# Antibody side chains at the Link domain of mouse Stabilin-1

This site on the Link domain of mouse Stabilin-1 poses a problem of mixed chemistry. It consists mostly of loops, where acidic, basic and aromatic side chains lie among exposed backbone groups. An antibody Fv has to cover the nonpolar surfaces while finding partners for the polar atoms it shields from water.

Target: GVFHIQATSGPYGLTFSEAKEACEGQGAVLASLPQLSAAQQLGFHVCFVGWLANGSAAHPVVTPAADCGNNRVGVVSLGVRKNLSELWDAYCYR

Starting Fv: VH: QITLKESGPTLVKPTQTLTLTCTVSGFSLTEYAVNWIRQPPGKALEWLGVIFGGGYTHYNAAFMSRLTITKDNSKNQVVLTMNNMDPVDTATYYCARPVRREKPNGFLYWGQGTLVTVSS VL: DIQMTQSPSSLSASVGDRVTITCKASQDIYEFLAWYQQKPGKAPKLLIYDASTRATGVPDRFSGSGYGTDFTFTISSLQPEDIATYFCQQYFNREYTFGQGTKLEIK

Here is the predicted structure of the unmutated complex.
Amino acid sequence: GVFHIQATSGPYGLTFSEAKEACEGQGAVLASLPQLSAAQQLGFHVCFVGWLANGSAAHPVVTPAADCGNNRVGVVSLGVRKNLSELWDAYCYR
Amino acid sequence: QITLKESGPTLVKPTQTLTLTCTVSGFSLTEYAVNWIRQPPGKALEWLGVIFGGGYTHYNAAFMSRLTITKDNSKNQVVLTMNNMDPVDTATYYCARPVRREKPNGFLYWGQGTLVTVSS
Amino acid sequence: DIQMTQSPSSLSASVGDRVTITCKASQDIYEFLAWYQQKPGKAPKLLIYDASTRATGVPDRFSGSGYGTDFTFTISSLQPEDIATYFCQQYFNREYTFGQGTKLEIK
Repeated sequence: GVFHIQATSGPYGLTFSEAKEACEGQGAVLASLPQLSAAQQLGFHVCFVGWLANGSAAHPVVTPAADCGNNRVGVVSLGVRKNLSELWDAYCYR
Repeated sequence: QITLKESGPTLVKPTQTLTLTCTVSGFSLTEYAVNWIRQPPGKALEWLGVIFGGGYTHYNAAFMSRLTITKDNSKNQVVLTMNNMDPVDTATYYCARPVRREKPNGFLYWGQGTLVTVSS
Repeated sequence: DIQMTQSPSSLSASVGDRVTITCKASQDIYEFLAWYQQKPGKAPKLLIYDASTRATGVPDRFSGSGYGTDFTFTISSLQPEDIATYFCQQYFNREYTFGQGTKLEIK
């Protein structure tokens, strides 16, 4: 299934390529948007933005809050990023 | 209601260690990062560092050799320790919390600040 | 590190005027920029975050725009209570840098 990981240096520490490598180091790959969405529908909730396989940055929200996803439910996305050197967490799939 | 309040000494001699405590209320230190920022008189704000909900820290490179941030989640306290103080470190020191949890952001909640004077 | 250059350093305007302040980042910071108001003896107050989003309770005469390296903060109709210093702040890549500030005075 889908799981969340962070850089060893803490939150928001992985470029896109580093996120891919971090998932591979766990025997996984970066999660796709449909995979994260399916996990969210099963109750997966994380309040950290992370990389997805298509180069987007997003996080899954089950319990809406103003300070987490701005009261939205579902996969809350920042869209596909133009600069893949941005630092986020990562969502992996195995 | 969300509050942050800085406390500690207001006068420190050169070479001494500064210890400041930020006491928070209305939010969990396990969920939100807390940042330390200072402002020398008449000058721009300078970010010092952050402690994240999970306990990781990240420091401004200019200060990292003498700066430590720790916390006690159960006491709602975040502690700044800064070694080898110098008169140029005279500033108002603030702790602050970001507007949202899911990514880096601007700081919505600030303490009132505490002026620390470094002089002999 | 990312440097923020703010213009102008000071500004004098009349009540009702449109006021514009700019910040330029030394590299692409996308939308990761905030604007603050600071009055003497007080902590900064967040006005705008993510370049253009007003913080809760901030009057709609305050607005922000920009993306990438060039950012603009606007007060559409200056009020007497808007006397303050205004700062930008970037928060890209866990690195936080403030502009040097613009002191705003009323004629």

All structures and effects on binding here come from computation, not experiment. Binder residues are marked HC (heavy chain) or LC (light chain), and unmarked residues belong to the target. Numbering is sequential along each chain. Each mutant is built on the parent, the best design so far, and compared with it.

## The CDR1 loops and CDR-H2

LC E31I replaces a CDR-L1 glutamate that forms a salt bridge with target R81. The substitution would seem to leave predicted affinity far lower, so the parent stays. Isoleucine finds no lasting contact, and several HC contacts shift. Removing an acid beside a basic stretch of the target is a plausible cause.

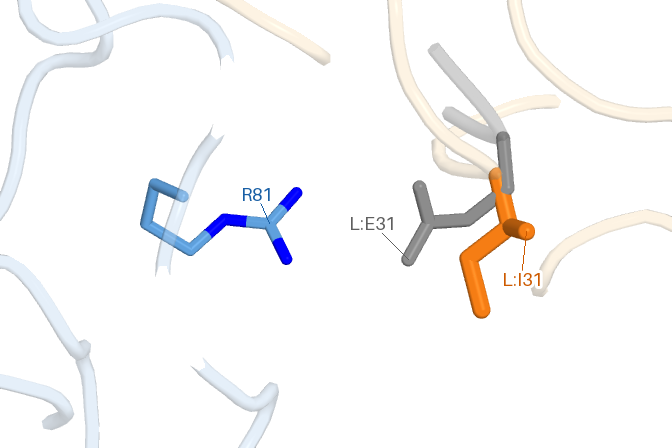
LC E31I beside R81, with the old side chain gray, the new one orange and the target blue. Throughout, dashed lines are the polar contacts of just the one model drawn; some don't hold up in repeat predictions, and the text doesn't count them.

HC Y32H + HC F52W changes a CDR-H1 tyrosine that touches and hydrogen-bonds to D67, and a CDR-H2 phenylalanine lying against P11 and Y12. The computed verdict is beneficial, and this mutant becomes the parent. Histidine preserves both interactions with D67, while tryptophan rests on P11. These contacts do not explain the gain, and neither substitution can be credited alone.

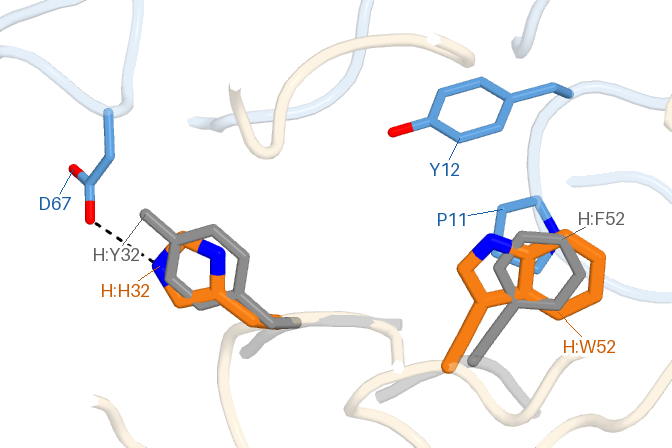
HC Y32H + HC F52W with target P11, Y12 and D67.

## The CDR3 loops around target Y12 and W88

HC K103R alters a CDR-H3 lysine that leans on W88 and hydrogen-bonds to Y12 through its backbone. The mutant logs as likely on par with the parent in predicted binding and is not kept. Arginine makes the same contacts, as might be expected of another long cation.

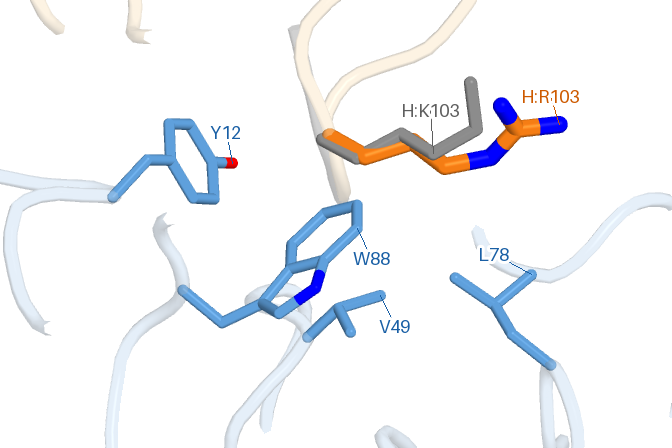
HC K103R among target Y12, V49, L78 and W88.

LC F92Y adds a hydroxyl to a CDR-L3 ring that rests against E86. Of parent and mutant, the better predicted binder is narrowly the mutant, which is carried forward. Tyrosine keeps the packing and adds hydrogen bonds to N83 and E86, the likely source of the gain. Meanwhile LC Y30 loses its bond to N83 and LC E31 its salt bridge, so that bridge alone may not explain the LC E31I result.

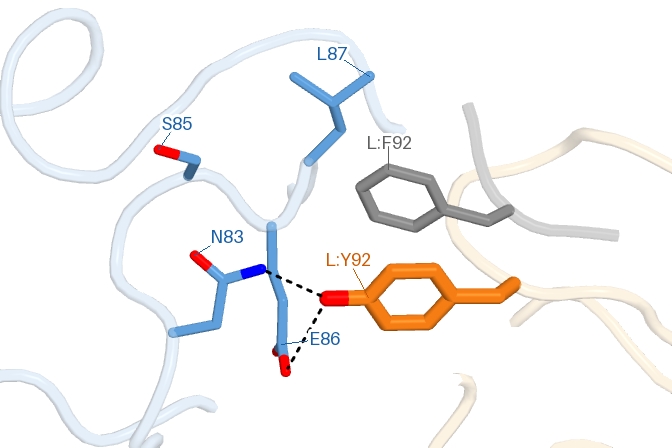
LC F92Y beside target N83, S85, E86 and L87.

HC P104L replaces a CDR-H3 proline lying against Y12. Modelled affinity appears lower, and proline stays. Leucine still reaches Y12, but HC W52 loses a contact it has with that ring in the parent, and LC Y92 loses its bond to N83. Proline's rigidity may help hold the loop in shape.

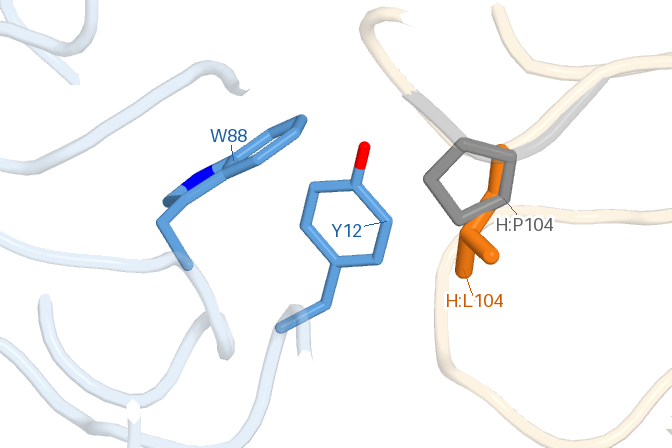
HC P104L with target Y12 and W88.

LC N93I + LC R94L makes two CDR-L3 residues nonpolar. The asparagine touches E86 and L87 and hydrogen-bonds to the L87 backbone; the arginine lies on Y12 and bonds to the backbone of P11 and Y12. The pair is predicted to be detrimental and is dropped. Neither new side chain keeps a stable contact, probably because neither can hydrogen-bond, though their separate costs are unknown.

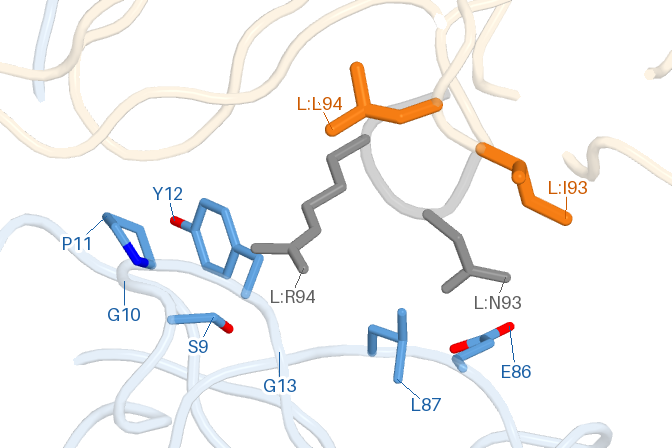
LC N93I + LC R94L with target S9 through G13, E86 and L87.

## CDR-H2 along target S9 to P11

HC Y56R puts a cation in place of a ring spanning S9, G10 and P11. The entry reads slightly looser in predicted binding, so the parent stands. Arginine touches T8 and G10 and bonds to the T8 backbone. Contacts lost elsewhere, with Y12 and N83, may outweigh that new bond.

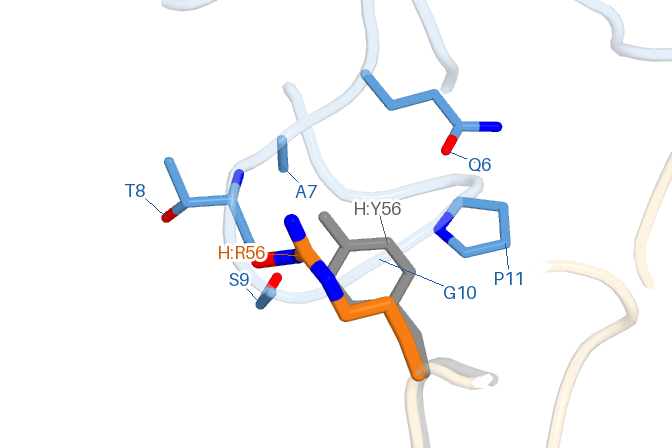
HC Y56R alongside target Q6 through P11.

HC Y56Q exchanges the same ring on S9, G10 and P11 for a neutral amide. Between the two designs, the prediction slightly favors the mutant, which becomes the parent. Glutamine retains S9 and G10, and HC W52 gains G10, while several contacts with Y12 disappear. A slimmer, uncharged side chain may suit this loop, but the contacts give no clear reason.

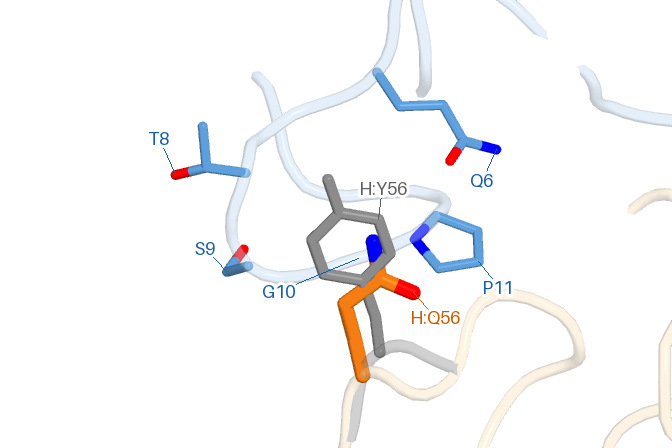
HC Y56Q near target Q6 and T8 through P11.

## CDR-H3 at target D67

HC R100Q removes the charge from a residue lying across A66, D67 and N70. This seems to leave computed affinity slightly lower, and arginine is retained. Glutamine touches only D67, suggesting that reach or charge near this acid is useful.

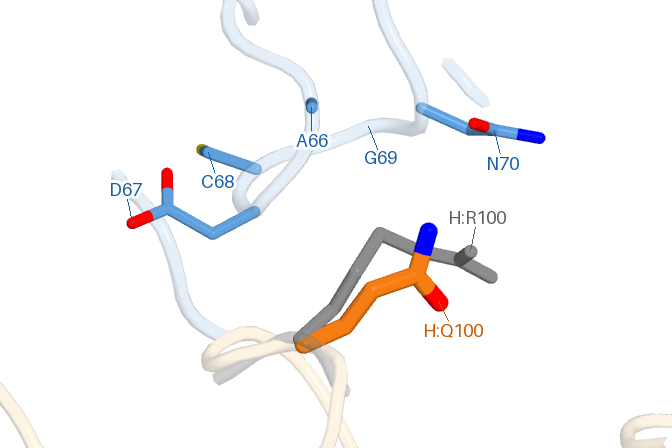
HC R100Q beside target A66 through N70.

HC R101H changes a residue that touches C47 and uses its backbone to hydrogen-bond with Y12 and the D67 backbone. The modelled verdict is detrimental, so the parent is unchanged. Histidine keeps all these interactions and also leans on D67. The contacts leave the loss unexplained, though the missing positive charge could matter.

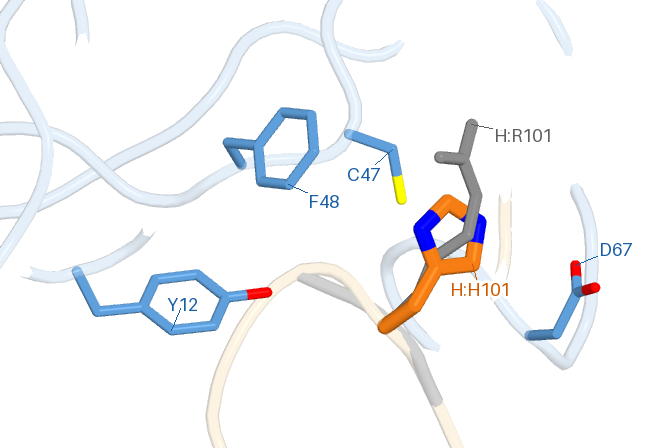
HC R101H with target Y12, C47, F48 and D67.

## The target loop from R81 to W88

LC Y30Q replaces a CDR-L1 tyrosine resting on K82. Predicted binding logs as level with the parent, and tyrosine stays. Glutamine hydrogen-bonds to R81 and E86, but the K82 contact and the bond from LC Y92 to E86 are lost, apparently an even trade.

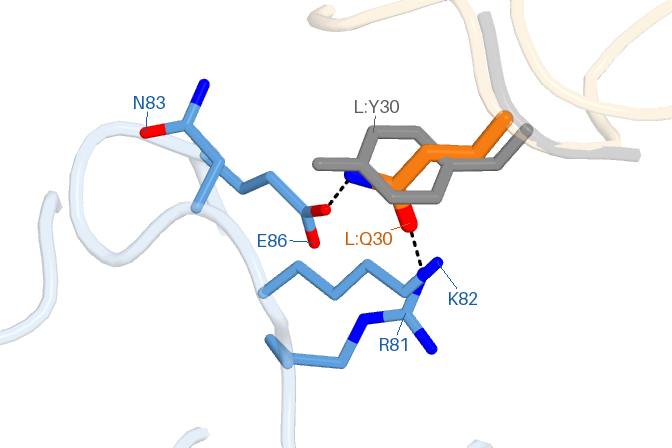
LC Y30Q among target R81, K82, N83 and E86.

HC K103R + LC Y92F alters the lysine, now against L78 and W88, and removes the hydroxyl bonded to N83 and E86. Neither mutant nor parent is the better predicted binder, so the parent is kept. Arginine touches only W88, and phenylalanine rests on E86 without hydrogen bonds. New packing elsewhere, including HC P104 on W88, may compensate.

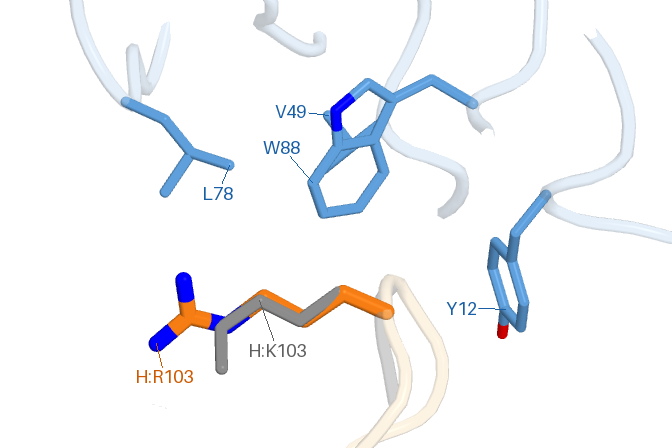
HC K103R with target Y12, V49, L78 and W88.

## CDR-H3 between target N70 and W88

HC R100H puts a short ring where arginine spans A66, D67 and N70. Predicted affinity comes out lower, and the mutant is set aside. Histidine touches D67 and N70 and bonds to the A66 backbone, while LC contacts with K82 and E86 diminish. A mostly neutral ring seems a poor substitute for a flexible cation.

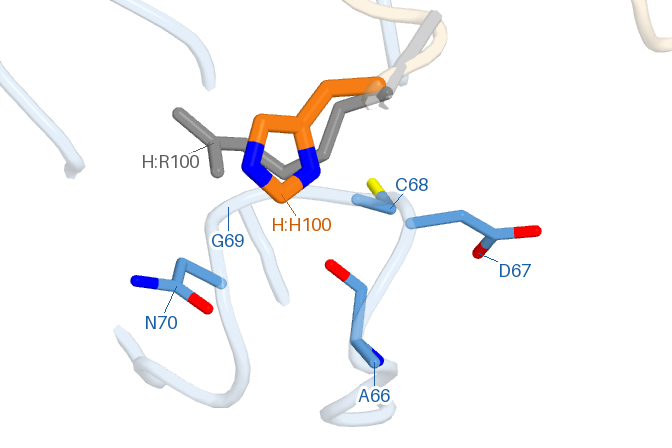
HC R100H next to target A66 through N70.

HC K103M swaps the lysine on L78 and W88 for an uncharged chain of similar size. The computation judges it detrimental, and lysine remains. Methionine touches Y12 and W88 but leaves L78. Since arginine also lacks the L78 contact without evident cost, lost charge is the likelier cause, although no salt bridge is seen.

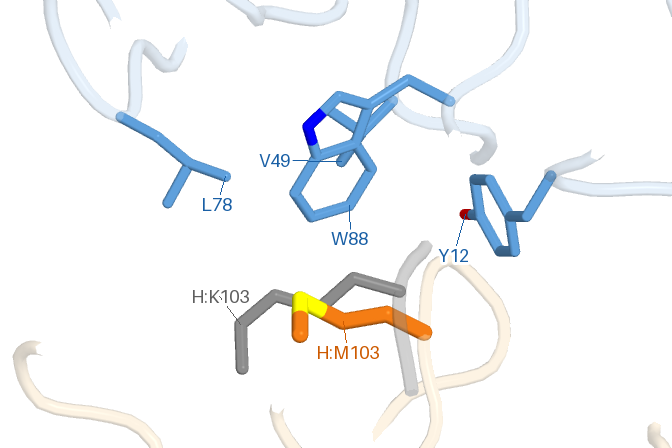
HC K103M amid target Y12, V49, L78 and W88.

HC K103W places a bulky aromatic at the same L78 and W88 contact. It logs as a looser predicted binder and is not adopted. Tryptophan reaches Y12, V49, L78 and W88, yet HC R101 loses its backbone bond to Y12. Broader packing apparently cannot make up for lost charge or a disturbed loop.

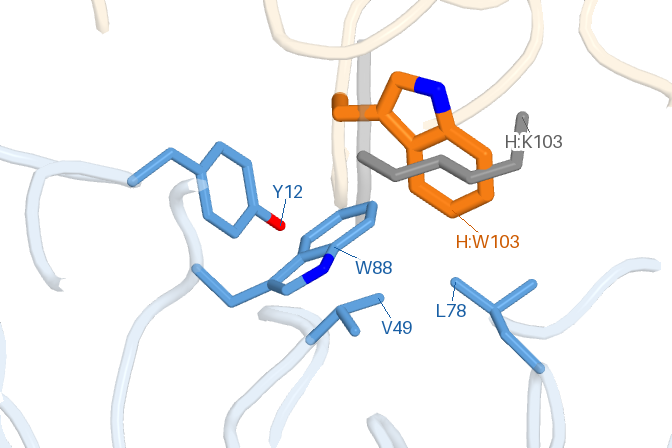
HC K103W with target Y12, V49, L78 and W88.

HC R100G removes the side chain covering A66, D67 and N70. Of the two designs, the parent is by far the better predicted binder and stays. Glycine only grazes D67, and HC H32 loses its hydrogen bond there, although HC R101 gains a salt bridge to that acid. Lost packing and a floppier loop probably both contribute.

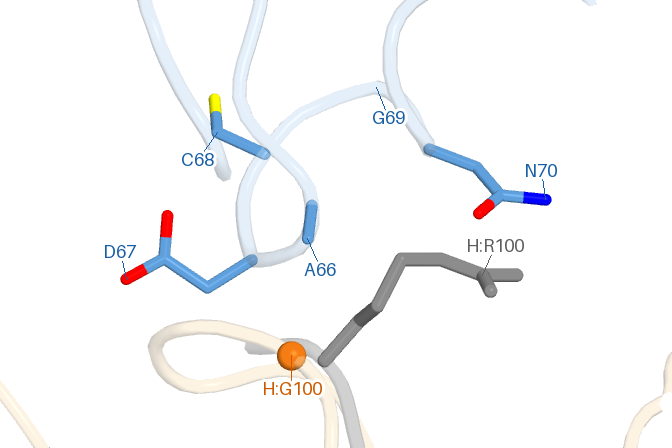
HC R100G near target A66 through N70.

HC R100Y substitutes a phenol ring for the arginine on A66, D67 and N70. It would appear to leave modelled affinity far lower, so arginine is kept. Tyrosine touches the same residues, but LC Y92 and LC N93 lose hydrogen bonds to E86 and L87. Because neutral glutamine costs little, ring shape is a likelier problem than charge alone.

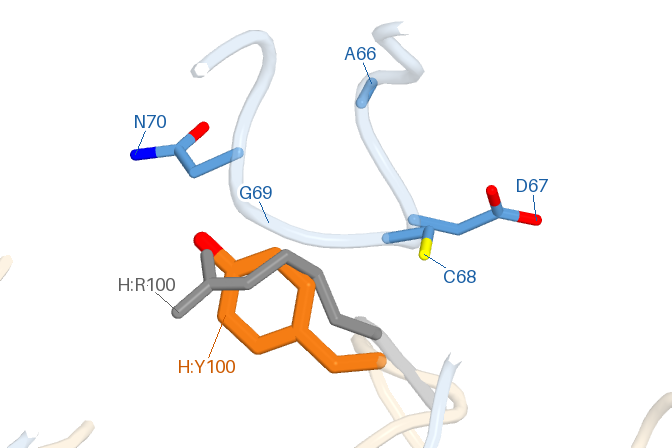
HC R100Y alongside target A66 through N70.

## The whole interface

The best design in the series carries HC Y32H + HC F52W + HC Y56Q + LC F92Y. It is predicted to bind far better than the start, and its interface is modelled with confidence.

Final Fv: VH: QITLKESGPTLVKPTQTLTLTCTVSGFSLTEHAVNWIRQPPGKALEWLGVIWGGGQTHYNAAFMSRLTITKDNSKNQVVLTMNNMDPVDTATYYCARPVRREKPNGFLYWGQGTLVTVSS VL: DIQMTQSPSSLSASVGDRVTITCKASQDIYEFLAWYQQKPGKAPKLLIYDASTRATGVPDRFSGSGYGTDFTFTISSLQPEDIATYFCQQYYNREYTFGQGTKLEIK

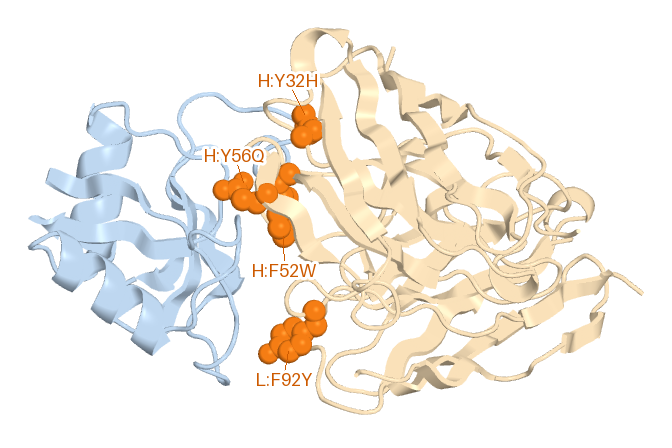
The final complex, with the target pale blue, the binder pale orange and side chains that differ from the start as orange spheres.

The predictions favor a CDR-H3 anchored by backbone hydrogen bonds from HC R101 to D67 and from HC E102 to V49. They prefer arginine at HC 100 and HC 101, lysine or arginine at HC 103 against W88, and proline at HC 104 against Y12. Nearby, HC H32 and HC W52 are favored as a pair, and glutamine has a slight edge at HC 56.

On the light chain, the predictions favor polar groups: glutamate at LC 31, a tyrosine hydroxyl at LC 92 by a small margin, and LC N93 and LC R94 together for bonding to target backbone. LC 30 accepts tyrosine or glutamine.

They argue against glycine or rings at HC 100, histidine at HC 101, and hydrophobic replacements at HC 103, LC 31 or the LC 93 and LC 94 pair. At this site, touching more of the target does not by itself raise predicted affinity; charge, hydrogen bonding and loop shape appear to matter as well.